Substitutions in a minibinder against MgrA

The binder covers a patch of MgrA made of paired β-strands, the start of the helix that follows them, and a few nearby loops. MgrA is a helix-turn-helix transcriptional regulator, here from Pirellulaceae, and the sequence shown may be one domain of it. The binder has 83 residues and meets the patch mainly with its second and third helices.

Target sequence: MSDTNHQSLADEIGKKNAFSSPQQEAYLNLARTYENLSTKFSHLFKQHGLSAPQYNALRILRGEGRPLQIYQIAERMITRQTDITRLIERLEKSDLIKRERCEEDRRVVWITLTPTARRKLKRLDGPLESLHSQQFQGLSKAELSQLNQLLFRARKPS

Starting binder sequence: KKLSKEELEELHRRAMESVDKMIENAANEEEKEFFEEEKKQMENLAKSGIPSHLRLALYSALELFMEYGVYGPEFEALKEALQ

Predicted complex (target, then binder):
Amino acid sequence: MSDTNHQSLADEIGKKNAFSSPQQEAYLNLARTYENLSTKFSHLFKQHGLSAPQYNALRILRGEGRPLQIYQIAERMITRQTDITRLIERLEKSDLIKRERCEEDRRVVWITLTPTARRKLKRLDGPLESLHSQQFQGLSKAELSQLNQLLFRARKPS
Amino acid sequence: KKLSKEELEELHRRAMESVDKMIENAANEEEKEFFEEEKKQMENLAKSGIPSHLRLALYSALELFMEYGVYGPEFEALKEALQ
């Protein structure tokens, strides 16, 4: 069963009736595909004491290479965080970020990574690169490029 | 505001000298690369000249020194300045 000849989502889930629309089928395919691909990443993050949103926030801070405010981190997150402040508080309690209030403008609080966080990210870089290289084995580079384009168009507001 | 911008910059300079010694004495290539990256991050934080960014760089140095057992005049100066 794990190595079957399924040709569609309907086949995979044993659905007898047609999907109500191509939009429904696409939505469910996205959900299924994301679930299948994300499981190994979730396990890897958990082994390092992180959630996926925590990892995303830390990676944003490393990629910027300078202090950020909370809203700047939130803007760059892959997924919207309903409670970004709680996420930041948890990272601080784990000694993964440091915050410092700006003396010139008390409304501004700067956030940066700690050395502990940078070390944790470095340990994850190799394993994550390996996981990404194993994704989408059934697609060519051209097909993957097309998929990226289609996914972007699908979520672009018009 | 206990330390001036100039005092923070001088303390940062001293801290970077200690990090240079850590790089020189690193136990292996992986550790050396980590210290080099940490130095780069602290220098980037300090480039702005903004006191709060300088303090963030000094916090990173203090944590690095504690993690690797680097205790001396720079460590004590950092503790005092950041408390």

Every structure and binding outcome here comes from calculation, and none from experiment. Each step makes one substitution in the best design so far and is judged against that design.

1. S52V changes a serine in the binder's third helix that hydrogen-bonds to Trp110 on a target strand. Computed binding goes down, and the starting design stays. The variant has no reliably predicted placement on the target. Valine lacks the hydroxyl, and its branched side chain is less comfortable in a helix, so either could contribute.

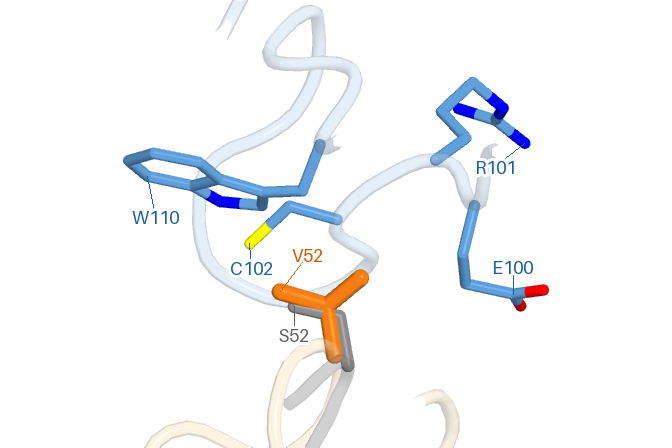
S52V beside target Glu100, Arg101 and Trp110, with the old side chain gray, the new one orange and the target's residues blue. Dashes in these pictures mark polar contacts in a single prediction; the discussion ignores those that don't recur across predictions.

2. L56V alters a third-helix leucine that lies against target Pro67, Lys98, Glu100, Trp110 and Thr112. The variant is inferior by the score and is dropped. Again the model cannot place the binder with confidence. Valine is a carbon shorter and probably fails to reach across this part of the strands.

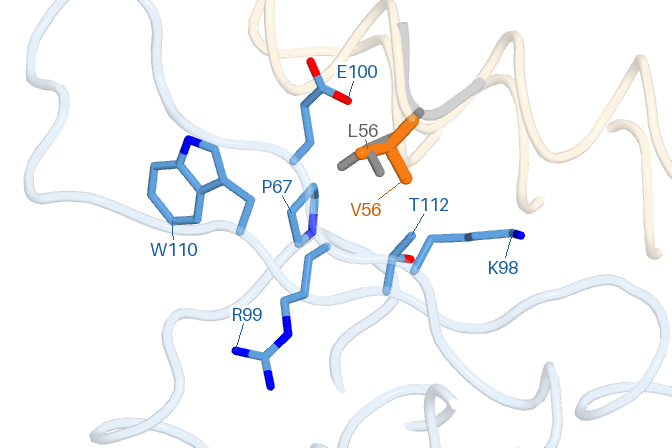
L56V among target Pro67, Lys98, Glu100, Trp110 and Thr112.

3. L56F replaces the same leucine, in the same surroundings, with an aromatic ring. Computed binding goes up, and this becomes the best design so far. Phe56 keeps the leucine's partners and adds target Arg99, while binder Glu63 gains a hydrogen bond to the backbone of target Thr116. Binder Ser52 and His53 both lose their hydrogen bonds to Trp110. The broader nonpolar surface appears to more than repay that loss.

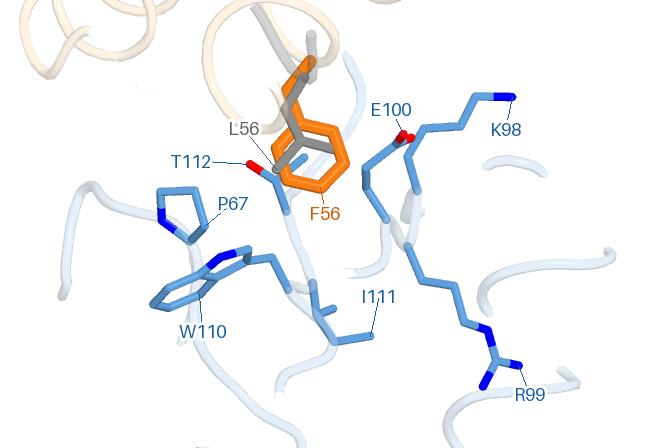
L56F among target Pro67, Lys98, Arg99, Glu100, Trp110 and Thr112.

4. F56H exchanges the ring resting on target Pro67 and the strands for an imidazole. The calculation strongly disfavors it, and Phe56 stays. No dependable complex emerges. Histidine is flat and aromatic too, but it is smaller and its nitrogens need polar partners, which suggests that the site wants nonpolar bulk more than a ring as such.

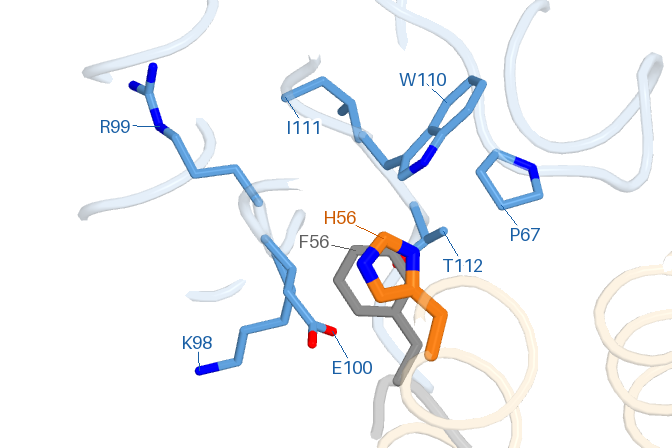
F56H with target Pro67, Lys98, Glu100, Trp110 and Thr112.

5. E33D shortens a glutamate in the binder's second helix that forms a salt bridge with target Lys122. The score is essentially unchanged, and the substitution is not kept. Asp33 has no persistent contact with the target. The bridge therefore seems to be worth little, as is common for ion pairs that must compete with water.

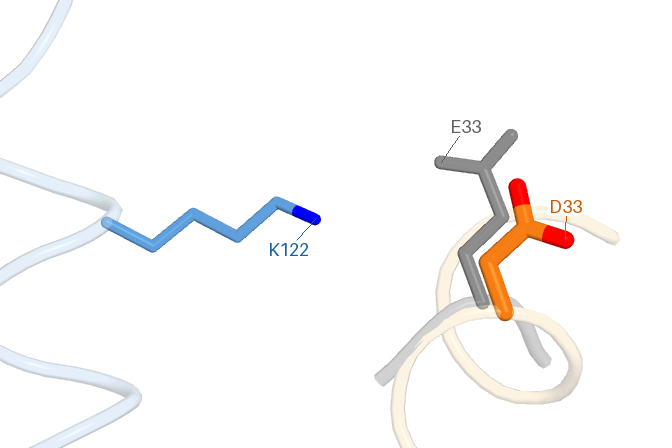
E33D near target Lys122.

6. H53F changes a third-helix histidine that sits against target Pro67 and Trp110. The variant is far superior by the score and is carried forward. Phe53 touches the same residues. Elsewhere in the binder, Tyr59 now packs against target Glu100 and hydrogen-bonds to it, while Ser52 loses contact with Glu100 and Glu37 loses a salt bridge to target Lys122. The histidine had already given up its hydrogen bond in step 3, so a nonpolar ring plausibly suits the proline and tryptophan better, at little polar cost.

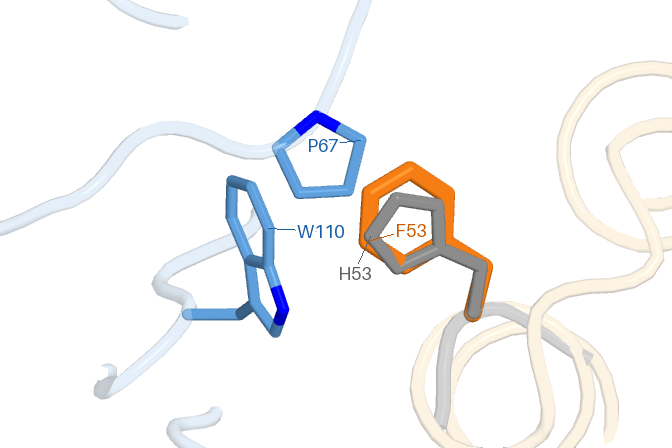
H53F against target Pro67 and Trp110.

7. L64F enlarges a third-helix leucine that touches Pro115, at the start of the target helix. Computed binding drops sharply, so the leucine is retained. Phe64 makes no steady contact with the target. The rigid ring may not fit where the leucine does, leaving part of the proline uncovered.

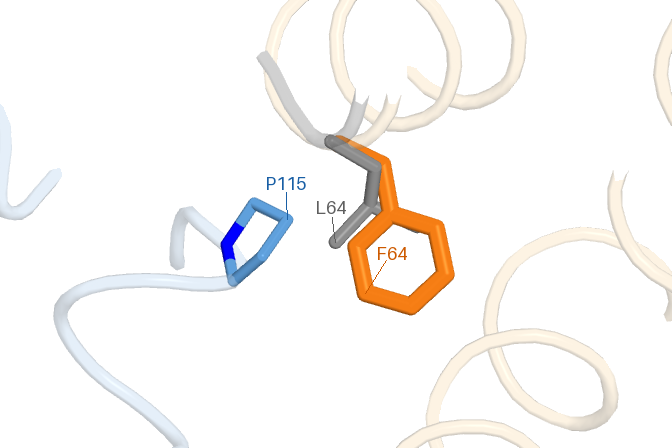
L64F near target Pro115.

8. E38P replaces a second-helix glutamate that packs against target Pro115 and Arg118 and forms a salt bridge with the arginine. It is heavily disfavored by the calculation and is discarded. Pro38 has no lasting target contact, and binder Phe34 comes off Pro115. New links from binder Gln41 to target Arg118 and from binder Glu63 to target Arg119 do not compensate. Besides removing the charge, proline probably distorts the helix.

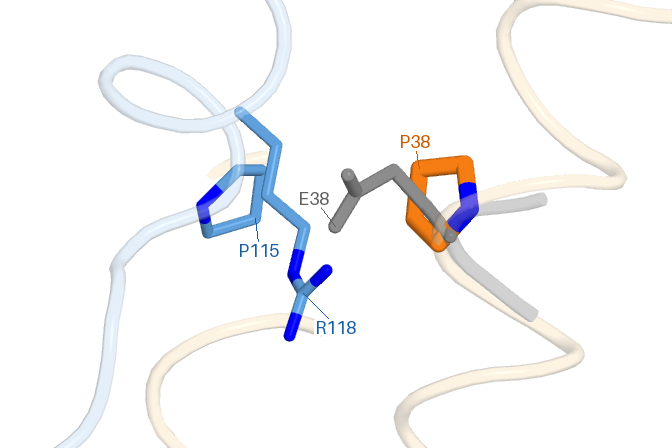
E38P near target Pro115 and Arg118.

9. E38M puts a long, neutral side chain in place of that glutamate against Pro115 and Arg118. Computed binding goes down, though less steeply than with proline, and Glu38 stays. Met38 preserves the packing but cannot form the salt bridge. Binder Phe34 gains contact with Arg118, while binder Tyr59 lets go of target Glu100 and binder Lys2 loses its bridge to target Glu103. Packing alone seems to do only part of the glutamate's job.

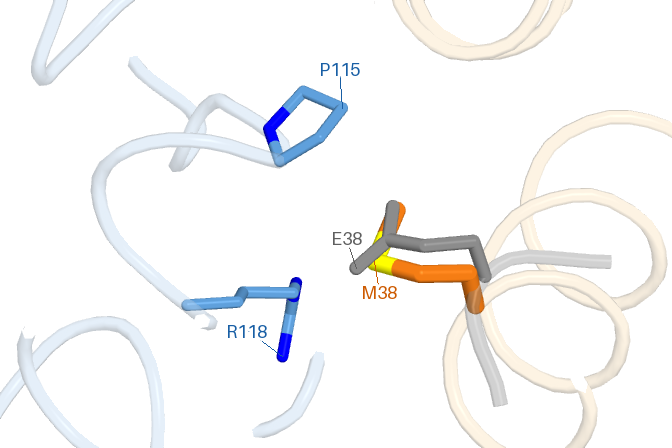
E38M beside target Pro115 and Arg118.

10. E63R reverses a charge in the third helix. Glu63 touches target Pro115 and hydrogen-bonds to the side chain and backbone of Thr116, but it also lies near the like-charged target Asp95. The variant is inferior by the score and is set aside. Arg63 does form a salt bridge with Asp95, but it gives up Pro115 and Thr116, and binder Tyr59 switches from target Glu100 to Asp95. A carboxylate is well suited to accept hydrogen bonds at the start of a helix, and this probably outweighs the repulsion.

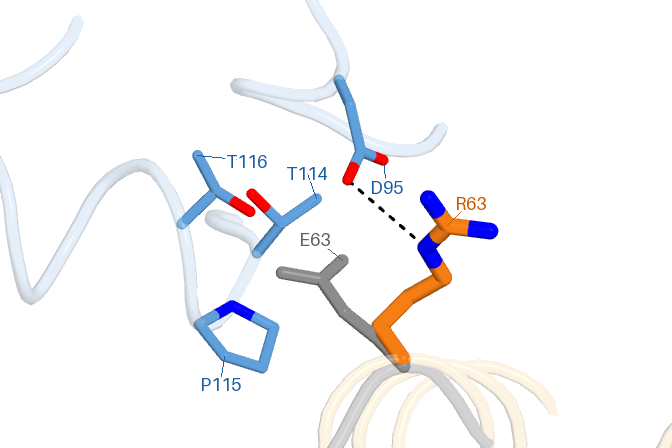
E63R with target Asp95, Pro115 and Thr116.

11. E38K places a positive charge where the glutamate lies on target Pro115 and pairs with Arg118. Computed binding falls a long way, and the substitution is rejected. The prediction no longer settles on a trustworthy arrangement. Lysine has ample length, but it presumably turns attraction to the arginine into repulsion.

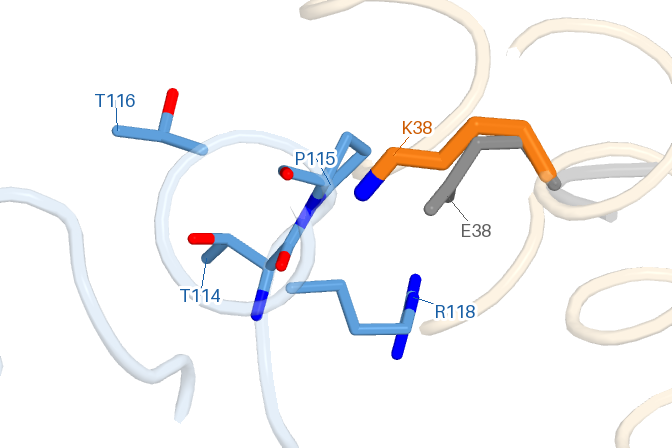
E38K, laid onto the earlier design's pose, near target Pro115 and Arg118.

12. E38D keeps the charge of the glutamate facing Pro115 and Arg118 and removes one methylene. The variant is much inferior by the score, so Glu38 remains. Asp38 still bridges to Arg118 but no longer packs against it or Pro115. Binder Phe34 also leaves Pro115, and binder Tyr59 stops packing on target Glu100. Together with the methionine result, this suggests that the position needs both reach and negative charge, with reach perhaps the more important.

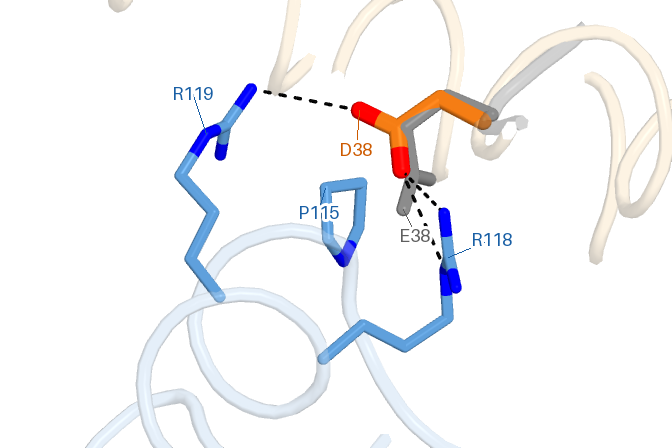
E38D with target Pro115, Arg118 and Arg119.

13. E31D shortens a second-helix glutamate that has no steady contact with the target. The calculation favors it, and it becomes the best design so far. Asp31 forms a salt bridge with target Arg119, and neighboring binder Glu30 gains one with target Arg123. Meanwhile the bridges from binder Glu67 to Arg119 and from binder Lys2 to target Glu103 disappear. The shorter side chain may hold its carboxylate in a better place, although with several ion pairs changing the gain cannot be assigned to one.

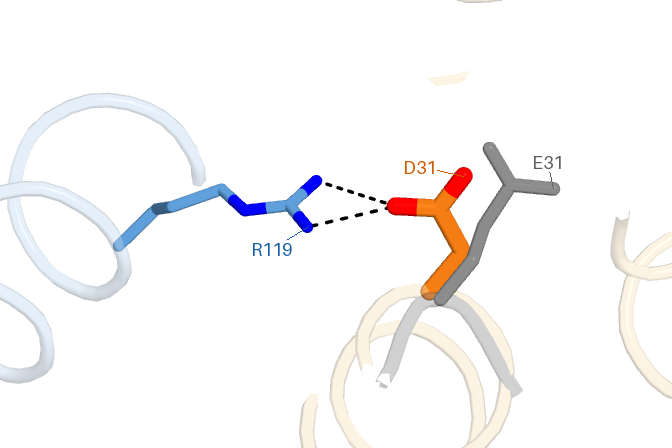
E31D beside target Arg119.

14. E63D shortens the glutamate that touches target Pro115 and hydrogen-bonds to Thr116. Computed binding goes down, and Glu63 is kept. Asp63 still touches Pro115 and remains close to the negative charge of target Asp95, but it loses the hydrogen bonds. Arginine lost them too, which points to the Thr116 interaction as the likely value of glutamate here.

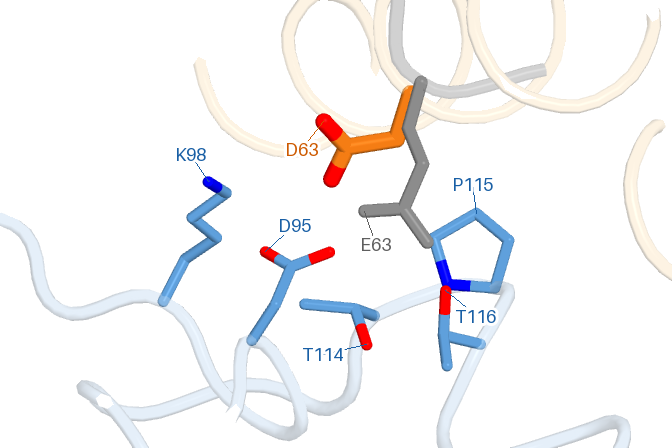
E63D with target Asp95, Pro115 and Thr116.

15. S60M lengthens a small third-helix residue that lies against target Pro115. It is strongly disfavored by the calculation and goes no further. Met60 touches the same proline and gains no other partner, so the contacts do not explain the drop. Crowding where the chains come close is one possibility.

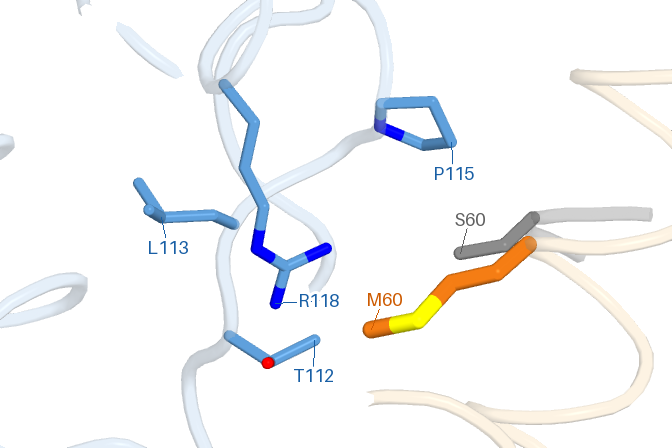
S60M near target Thr112, Pro115 and Arg118.

16. L64R puts a long, charged side chain in place of the leucine on target Pro115. The variant is far inferior by the score, and Leu64 stays. Its position on the target is left uncertain. A positive charge near target Arg118 and Arg119 is probably unwelcome, but neutral phenylalanine also fared badly, so leucine's size and shape seem to matter too.

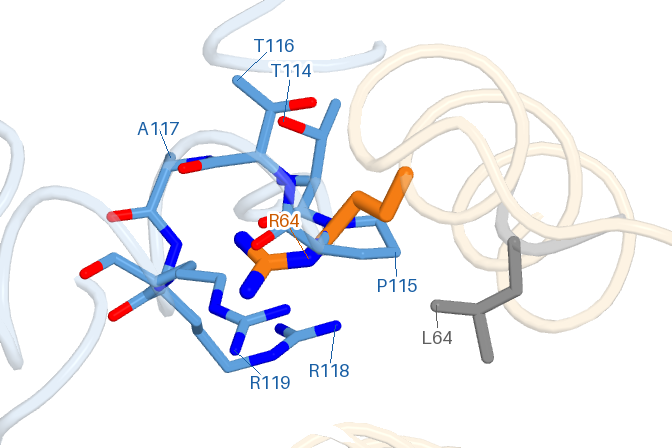
L64R, laid onto the earlier design's pose, near target Pro115, Arg118 and Arg119.

17. F56Q substitutes a polar amide for the ring that now spans target Pro67, Lys98 through Glu100, and Trp110 through Thr112. Computed binding goes down steeply, and the phenylalanine is retained. The model finds no convincing way to seat the binder. Like the valine and histidine results, this fits a site that needs a large nonpolar side chain.

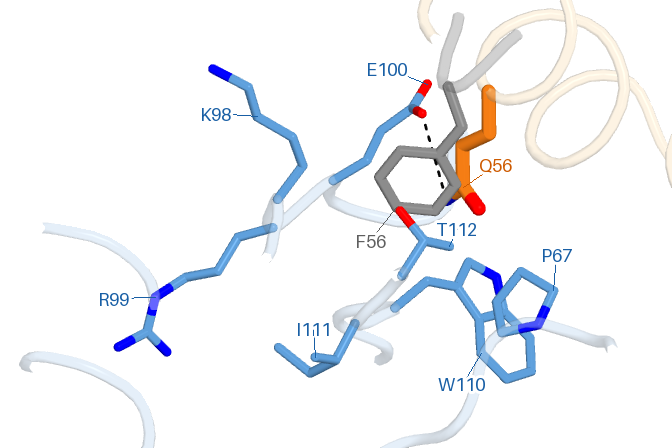
F56Q among target Pro67, Lys98, Glu100, Trp110 and Thr112.

18. Q41Y changes a second-helix glutamine that rests against target Arg118. The calculation disfavors it, and Gln41 stays. Tyr41 keeps the arginine contact and adds a hydrogen bond to target Thr112, while binder Phe53 picks up target Arg66. However, binder Glu63 loses its hydrogen bond to the backbone of target Thr116. The larger ring may shift the binder enough to spoil a more valuable interaction than any it adds.

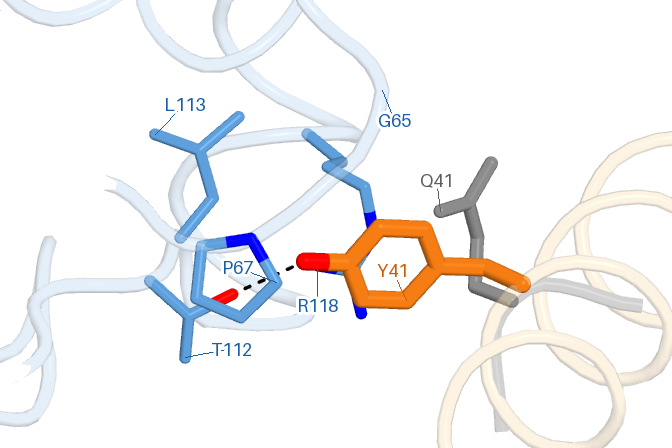
Q41Y with target Pro67, Thr112 and Arg118.

The best design overall comes from step 13 and carries E31D/H53F/L56F. It is far superior to the start by the score, and its interface is predicted with confidence.

Final binder sequence: KKLSKEELEELHRRAMESVDKMIENAANEEDKEFFEEEKKQMENLAKSGIPSFLRFALYSALELFMEYGVYGPEFEALKEALQ

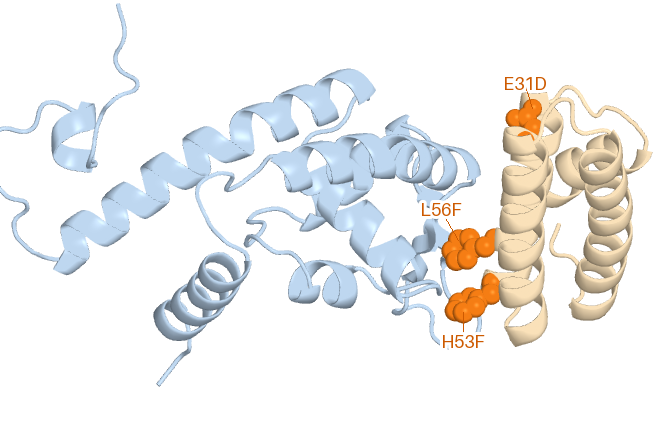
The whole final complex, with the target pale blue, the binder pale orange and the side chains that differ from the start as orange spheres.

On the target's strands and the adjoining Pro67, the predictions favor large nonpolar rings. Binder Phe56 spreads across the strands, and Phe53 covers Pro67 and Trp110. Smaller or more polar residues at 56 lower computed binding. Around these rings, binder Arg55 and Tyr59 engage target Glu100, and Ser52, which scores better than valine, ends up hydrogen-bonded to the backbone of target Arg101.

Around target Pro115, the predictions favor a close fit over added bulk. Binder Phe34, Ser60 and Leu64 all touch the proline, and the larger residues tried at 60 and 64 are costly, as is tyrosine at nearby 41, though less so.

Along the arginine-rich target helix, they favor acids of the appropriate length. Binder Glu38 both packs and pairs with Arg118, Glu63 reaches Thr116, and Asp31 and Glu30 meet Arg119, with Glu30 also reaching Arg123. The bridge to target Lys122 appears dispensable. The changes to avoid, by these predictions, are shortening or reversing the charge of Glu38 or Glu63, putting proline or methionine at 38, and trading the Thr116 hydrogen bonds for new contacts elsewhere.